# Designing a nanobody against a Streptomyces recombinase domain

A phenylalanine on a helix, with a leucine right beside it, is the landmark of this binding site. It belongs to a resolvase/invertase-type recombinase catalytic domain-containing protein from Streptomyces sp. NBS 14/10, and our binder is a 120-residue nanobody. All structures and binding outcomes here are computational predictions, with no experimental measurement behind them.

Target sequence: MSLGRTYQVDRYGIYERLSRVTEASTSIERQDEACRVEVRRRNGRVVGVWTDEGVSGAKPPLERPGMRELLDHVMGMDALMVWKIDRIARSFLGFAEIVKKLDDHNVALISATEPVDMSGPTGR

Starting nanobody: EVQLAESGGGLVEPGGSLRLSCAASGRAIRILIMGWGRQAPGKQRELVATIFIDGSTDYVDSVKGRFTISRDNAKNTVYLQMNSLKPEDTAVYYCNAIYVLPGGLLGFSWGQGTQVTVSS

In silico complex, binder last:
């Protein structure tokens, strides 16, 4: 799909992931709030939230329960919002594969924080 | 959006070497990740190697130790040095990029591809 078409992003999915549940509860809440604030700033609406708690970033993204369920619902969203790109994958090849699948369904991927924070994965 | 132009493919004997280049042009705030994929006849395209803007790299197991990815951020160009080539490496090689557009949108592009043929 050419990026030259008029692009309207209204429906946002949110994906959240943490490796450790005990610390993850606070971190999931912070990821969720950051993503929701950013969706509101863009005048969008959240159509779903998918979460993988206690799931290692080393686990292939397509084997994670939350990510699998999200991919079954991509037809209902215009964009997927994540706090940082490392929530999707801990390897560049894993990340690139997920981006390809979203692009195949015309779903944009948006980072809530990385246009401002360009130092790569931080605050792990 | 970002356009990608590959070069450096060709015919080489097993054990030989090739160096692929790919230049990115167009409008993006930053190009975060560049990489290479390949598609052999009758097979699905697979990712081969990636390099992040900070220089970190990742490779599929079948090319580790033989292929080296590098990038020149000033020229928005990525390279793939392919050594110890095998007939199994025969494929069309596609450059790819993941980049940031205004508004935090992440874009993804593939190039048109360059043929690599390893033949005895």
């Amino acid at each position: 799909m050419s990026l030259g078409r008029t692009y309207q992003v209204d429906r946002y999915g949110i994906y959240e992931r943490l490796s450790r549940v005990t610390e993850a509860s606070t971190s999931i809440e912070r990821q969720d709030e950051a993503c929701r604030v950013e969706v509101r700033r863009r005048n969008g609406r959240v159509v779903g939230v998918w979460t993988d708690e206690g799931v290692s970033g080393a686990k292939p993204p397509l084997e994670r329960p939350g990510m699998r369920e999200l991919l079954d619902h991509v037809m209902g969203m215009d964009a997927l919002m994540v706090w940082k790109i490392d929530r999707i994958a801990r390897s560049f090849l894993g990340f690139a594969e997920i981006v390809k699948k979203l692009d195949d369904h015309n779903v944009a991927l948006i980072s809530a924080t990385e246009p401002v924070d360009m130092s790569g994965p931080t605050g792990r | 959006e970002v356009q990608l132009a590959e070069s450096g493919g060709g015919l080489v004997e097993p054990g030989g070497s090739l160096r692929l280049s790919c230049a990115a042009s167009g409008r993006a705030i930053r190009i975060l990740i560049m990489g290479w994929g390949r598609q052999a006849p009758g097979k699905q395209r697979e990712l081969v190697a990636t390099i992040f803007i900070d220089g970190s790299t990742d490779y599929v197991d079948s090319v580790k130790g033989r292929f080296t990815i590098s990038r020149d951020n000033a020229k928005n160009t990525v390279y793939l040095q392919m050594n110890s080539l095998k007939p199994e490496d025969t494929a069309v090689y596609y450059c790819n990029a993941i980049y940031v557009l205004p508004g935090g949108l992440l874009g993804f592009s593939w190039g048109q591809g360059t043929q690599v043929t390893v033949s005895s």

Residues are numbered sequentially along each chain, without an antibody numbering scheme. In the starting model, the nanobody's CDR1 and CDR2 loops gather around the target's Phe92 and Leu93, while CDR3 reaches the target strand containing Leu109 and Ile110. Each design is made from, and compared with, the best one so far, which we call the parent sequence.

1. Does D58R cost us anything in binding to the target? Yes, binding is predicted to weaken. In the parent sequence, Asp58 of CDR2 rests against the target's Leu93, but with arginine there the complex can no longer be modelled reliably. The substitution reverses the charge and lengthens the side chain, and either change could be a poor fit so close to the target's helix.

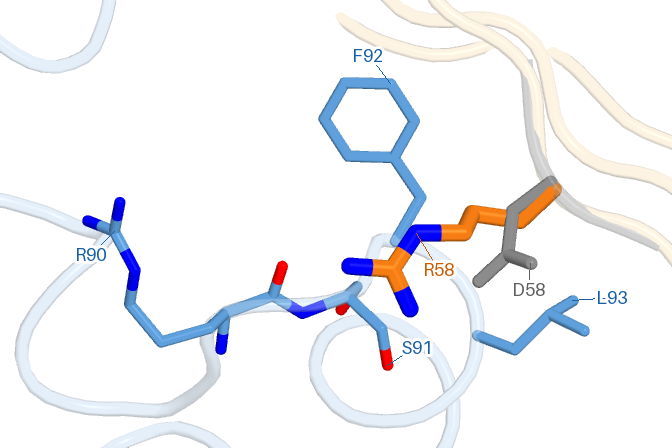
D58R overlaid on the parent's pose near target Arg90, Ser91, Phe92 and Leu93, with the old side chain gray, the new one orange and target residues blue. Each close-up shows one of several predicted models, with close polar atoms joined by dashes; the discussion ignores those that don't recur across predictions.

2. Does the R30S variant gain or lose affinity for the target? It is predicted to lose affinity. Arg30, in CDR1, only grazes the target's Met118, yet the serine variant finds no dependable binding position. So light a contact does not readily explain the loss.

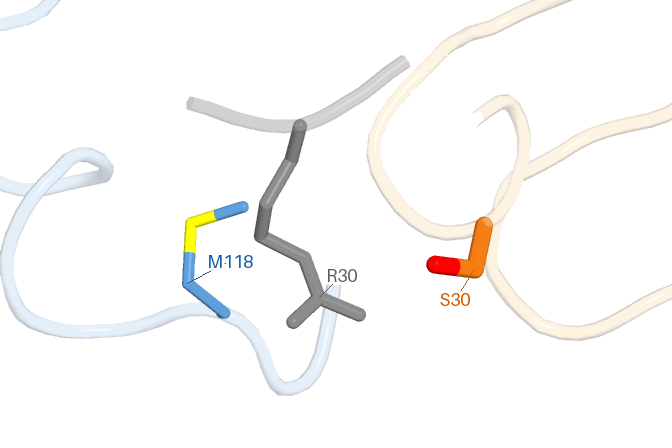
R30S overlaid on the parent's pose, with target Met118.

3. Does I33L/S56F make this nanobody a better binder? No, the prediction is a worse one. Ile33 in CDR1 lies against the target's Phe92 and Phe95, and Ser56 in CDR2 also meets Phe92. With both replaced, the placement of the nanobody becomes uncertain. Moving the branch point at 33 or adding a ring at 56 might crowd Phe92, but we cannot tell which substitution is responsible.

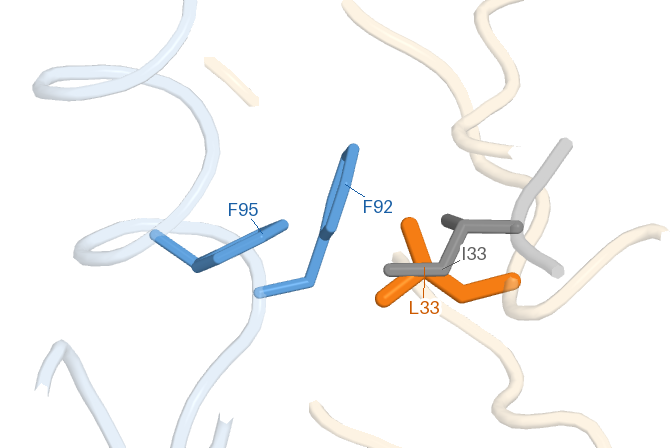
The I33L substitution beside target Phe92 and Phe95.

4. Would Y99L tighten or loosen the grip on the target? It is predicted to tighten it greatly. Neither tyrosine nor leucine at this CDR3 position keeps a steady contact with the target, but the whole pose shifts. The nanobody's Val100 and Leu106 gain contact with the target's Val116, while its Leu47 leaves Leu93 and its Thr50 leaves Phe92. The benefit is probably indirect, with the smaller side chain perhaps letting CDR3 settle more snugly on a hydrophobic surface. This design becomes the parent sequence.

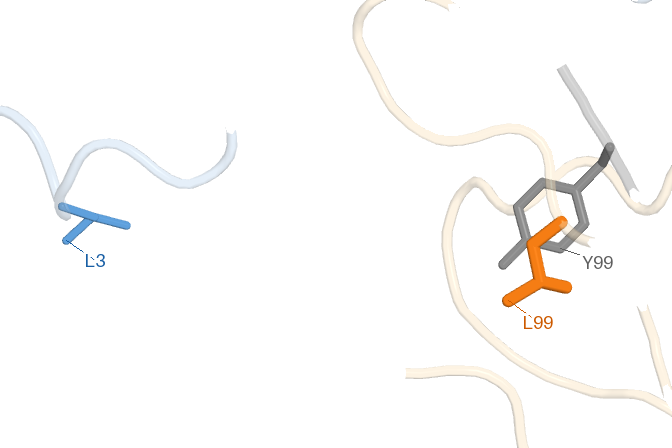
The Y99L substitution, with target Leu3.

5. Does L32F/L105Y compromise binding relative to the parent sequence? Yes, severely, according to the prediction. Leu32 in CDR1 just brushes the target's Val116, while Leu105 in CDR3 nestles against its Tyr7, Ala108 and Ile110. The double variant has no reliable bound arrangement. Aromatic rings may be too bulky at one or both positions, though this design cannot separate them.

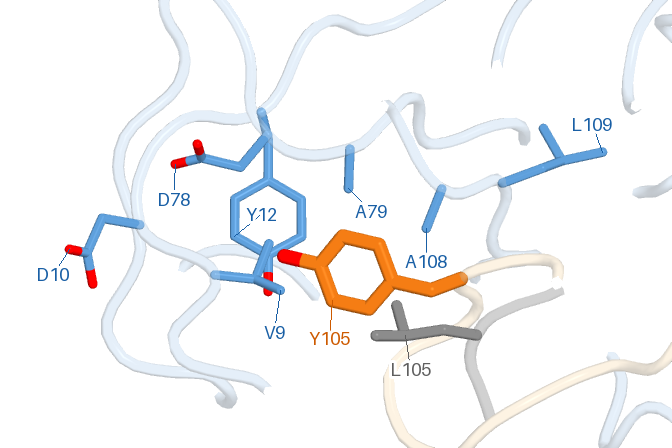
L105Y overlaid on the parent's pose, with target residues including Val9, Tyr12, Ala108 and Leu109.

6. Is L105S affinity-enhancing, affinity-reducing or neutral? It is predicted to be strongly affinity-reducing. Leucine covers the target's Tyr7, Ala108 and Ile110, and with serine in its place the model cannot settle on a binding mode. A short, polar side chain would leave that largely nonpolar patch uncovered, which suggests that Leu105 is an anchor for CDR3.

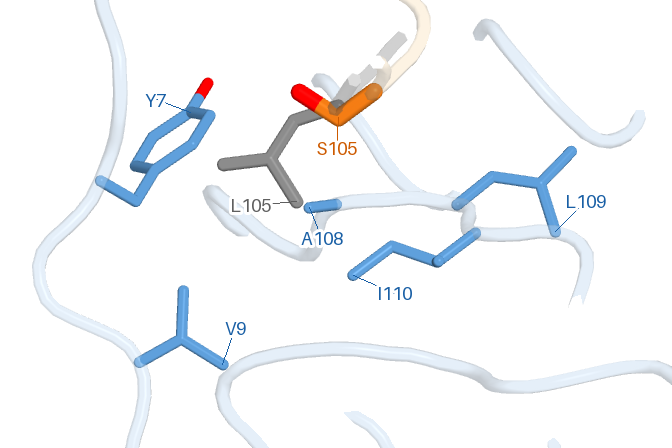
The L105S substitution among target Tyr7, Val9, Ala108, Leu109 and Ile110.

7. Does R30S cost us anything now that the parent sequence carries Y99L? Yes, a large loss of binding is predicted. In this background the nanobody's Arg30 forms a salt bridge with the target's Asp117, and the serine variant again cannot be placed with confidence. Serine has neither the reach nor the charge for that pairing. This may explain the steeper penalty, although the earlier loss without a salt bridge suggests arginine contributes something else too.

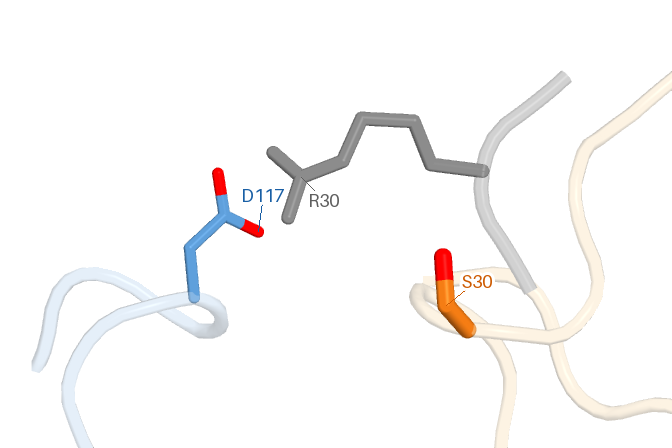
R30S overlaid on the parent's pose, with target Asp117.

8. Does the S56H/T57S variant gain or lose affinity? It loses a great deal of predicted affinity. In CDR2, Ser56 sits against the target's Phe92, while Thr57 has no lasting contact with the target. Changing both leaves the bound pose unresolved. Histidine could crowd Phe92, as phenylalanine may have done in design 3, but losing threonine's methyl group could also unsettle the loop.

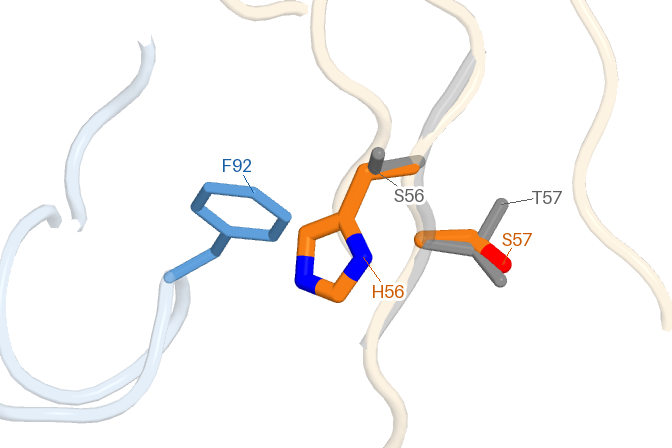
S56H/T57S overlaid on the parent's pose, with target Phe92.

9. Does F52I make this nanobody a better binder? Yes, it is predicted to. Position 52 in CDR2 contacts the target's Phe92 both before and after the substitution, so the contacts alone do not explain the gain. Isoleucine is still hydrophobic but more compact, and it may fit the target's ring better than another ring does. F52I joins Y99L in the parent sequence.

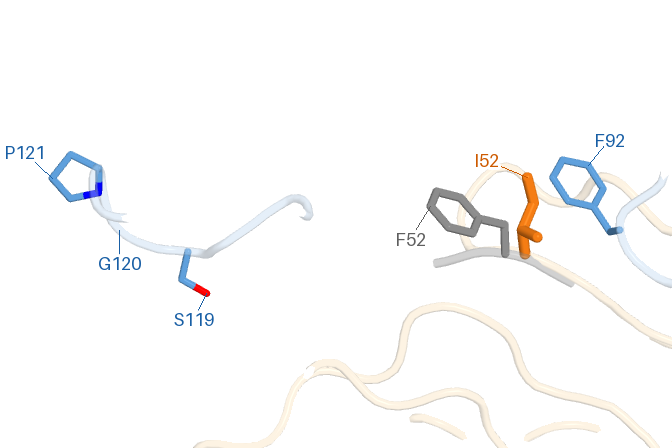
The F52I substitution near target Phe92, Ser119, Gly120 and Pro121.

10. Would D58I tighten or loosen the grip? It is predicted to loosen it sharply. The nanobody's Asp58 now both touches the target's Leu93 and hydrogen-bonds to its backbone, whereas the isoleucine variant yields no trustworthy complex. A hydrophobic residue looks like a natural partner for leucine, but its side chain cannot make that hydrogen bond. Since arginine also fares poorly here, the position seems to need a short hydrogen-bond acceptor.

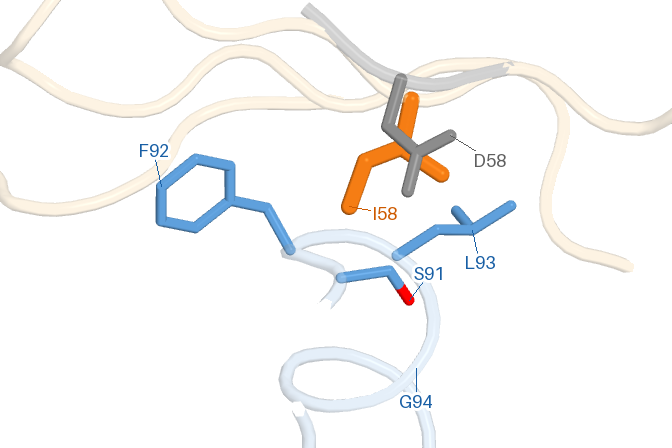
D58I overlaid on the parent's pose, with target Ser91, Phe92, Leu93 and Gly94.

11. Does I52V/L105I compromise binding relative to the parent sequence? Yes, the computed binding is weaker. The partners stay the same: the nanobody's Val52 still meets the target's Phe92, and its Ile105 still meets Tyr7, Ala108 and Ile110. Valine is a carbon smaller than isoleucine, and isoleucine branches closer to the backbone than leucine. Either could loosen the fit, but the contacts do not show which matters.

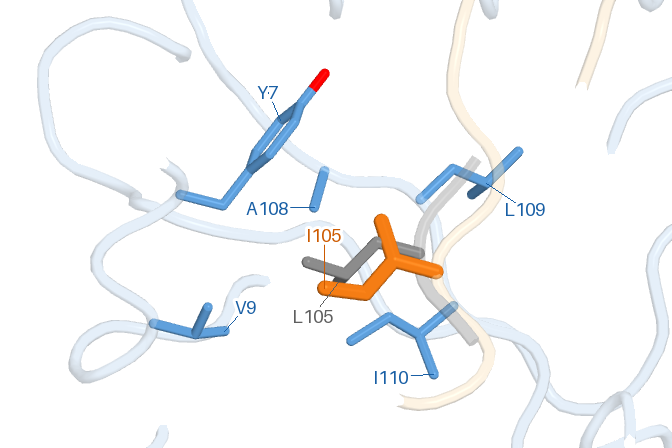
The L105I substitution among target Tyr7, Val9, Ala108, Leu109 and Ile110.

12. Is S56A affinity-enhancing, affinity-reducing or neutral? It is predicted to be about neutral. The nanobody's Ser56 rests on the target's Phe92, and alanine reaches the ring only faintly. The hydroxyl group therefore seems dispensable, and being small may matter more here than being polar. The parent sequence keeps its serine.

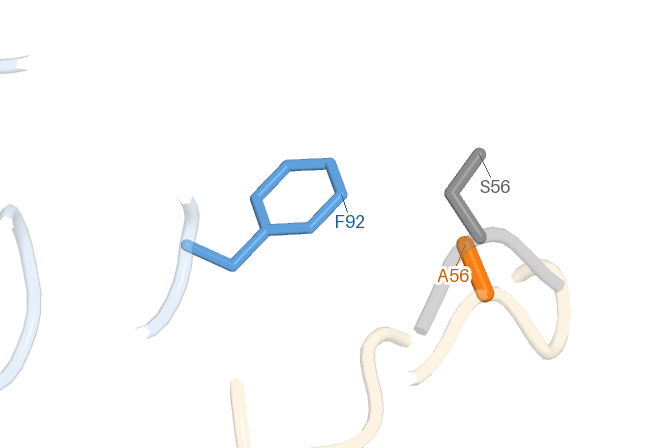
The S56A substitution beside target Phe92.

13. Does L106M/G107K cost us anything in binding? No, the design is predicted to gain binding. In CDR3, Leu106 contacts the target's Phe95, Leu109 and Val116. Methionine keeps Leu109, along with the backbone-to-backbone hydrogen bond to it, and trades the other partners for Ile85 and Ile110. Next door, Gly107 only skims the target's Val99 and Asp103, whereas lysine lies along Tyr7 and Ala108 and forms a salt bridge with Asp103. The nanobody's Phe108 also gains a backbone hydrogen bond to Asp103. Together these changes appear to outweigh any repulsion between the lysine and the target's nearby Arg5, though neither substitution can be credited alone. Both enter the parent sequence.

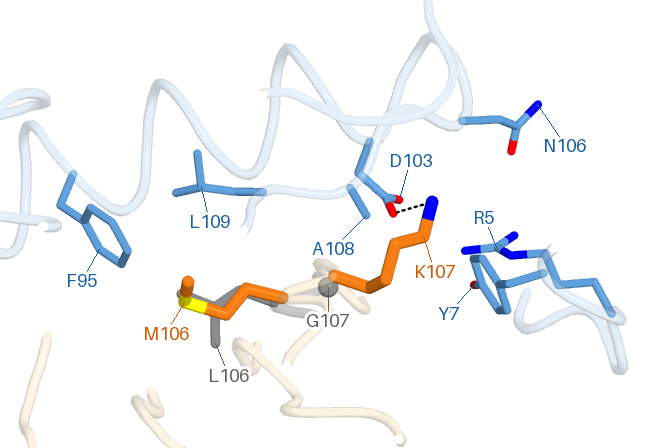
L106M/G107K with target residues including Arg5, Tyr7, Phe95, Asp103, Ala108 and Leu109.

14. Does the A28G variant gain or lose affinity? Neither, as predicted affinity is roughly conserved. Alanine and glycine at this CDR1 position both lack a steady target contact. Elsewhere, the nanobody's Arg30 gains a hydrogen bond to the backbone of the target's Val116, and its Leu105 loses contact with Tyr7. These changes may offset each other, and the parent sequence stays as it is.

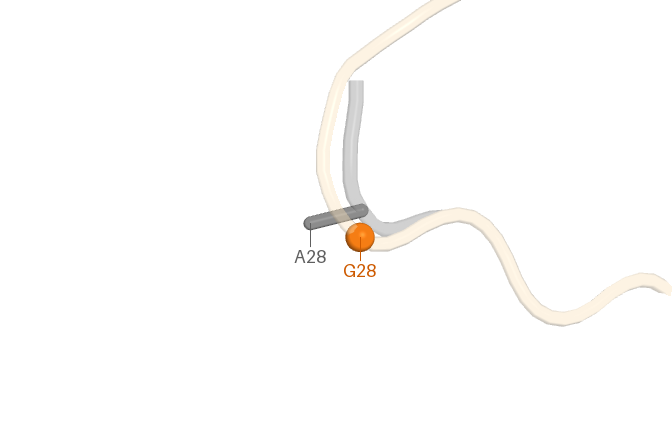
The A28G substitution, with no target residue close enough to be drawn.

15. Does L32F on its own make this nanobody a better binder? No, it is predicted to be a much worse one. Leu32 in CDR1 only grazes the target's Phe95, while phenylalanine presses against both Phe95 and Met118. The nanobody's Thr50 also regains Phe92 and its Lys107 lies closer against Asp103, but its Phe108 loses the backbone hydrogen bond to Asp103. The added contacts do not explain so large a drop, though the ring may wedge the interface out of its preferred fit. L32F could thus have contributed to the loss in design 5 as well.

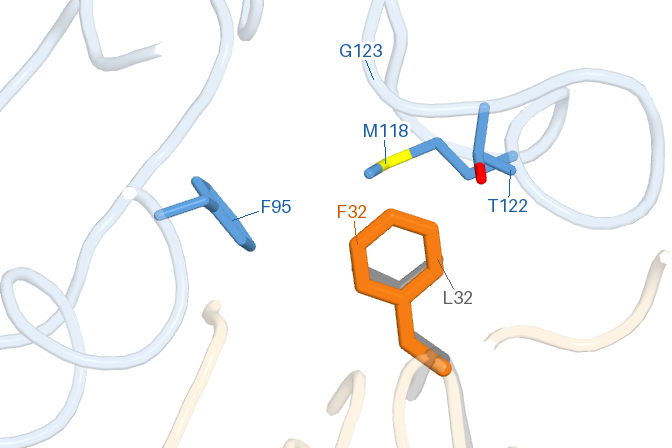
The L32F substitution near target Phe95, Met118, Thr122 and Gly123.

The best design overall is design 13, which carries F52I/Y99L/L106M/G107K. It is predicted to bind far better than the starting nanobody, and its interface is modelled with confidence.

Final nanobody: EVQLAESGGGLVEPGGSLRLSCAASGRAIRILIMGWGRQAPGKQRELVATIIIDGSTDYVDSVKGRFTISRDNAKNTVYLQMNSLKPEDTAVYYCNAILVLPGGLMKFSWGQGTQVTVSS

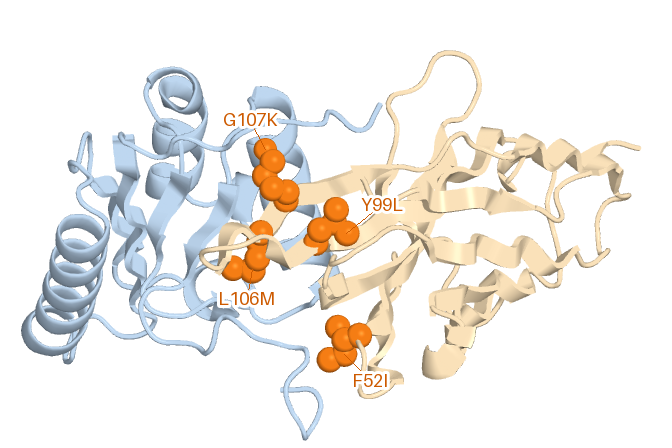
The final complex, with the target pale blue, the nanobody pale orange and the side chains that differ from the start shown as orange spheres.

What does this target want from a binder? Around its Phe92, Leu93 and Phe95, the predictions favor compact hydrophobic side chains, as in the nanobody's Ile33, Ile52 and Ile98, with a small residue at 56 and aspartate at 58 to hydrogen-bond to the target's backbone. They also favor keeping the nanobody's Arg30, and leucine over tyrosine at 99, which appears to act through the pose.

Along the target's strand, the predictions favor a CDR3 with leucine at 105 to cover Tyr7, Ala108 and Ile110. The pair of Met106 and Lys107 follows it, supplying hydrophobic contact, a backbone hydrogen bond to the target's Leu109 and a positive charge for its Asp103.

The predictions argue against phenylalanine at nanobody position 32, serine at 30 or 105, and arginine or isoleucine at 58. Rings at 56 and 105 are also suspect, though they appear only alongside other substitutions. On this surface, a close fit seems to count for more than added bulk.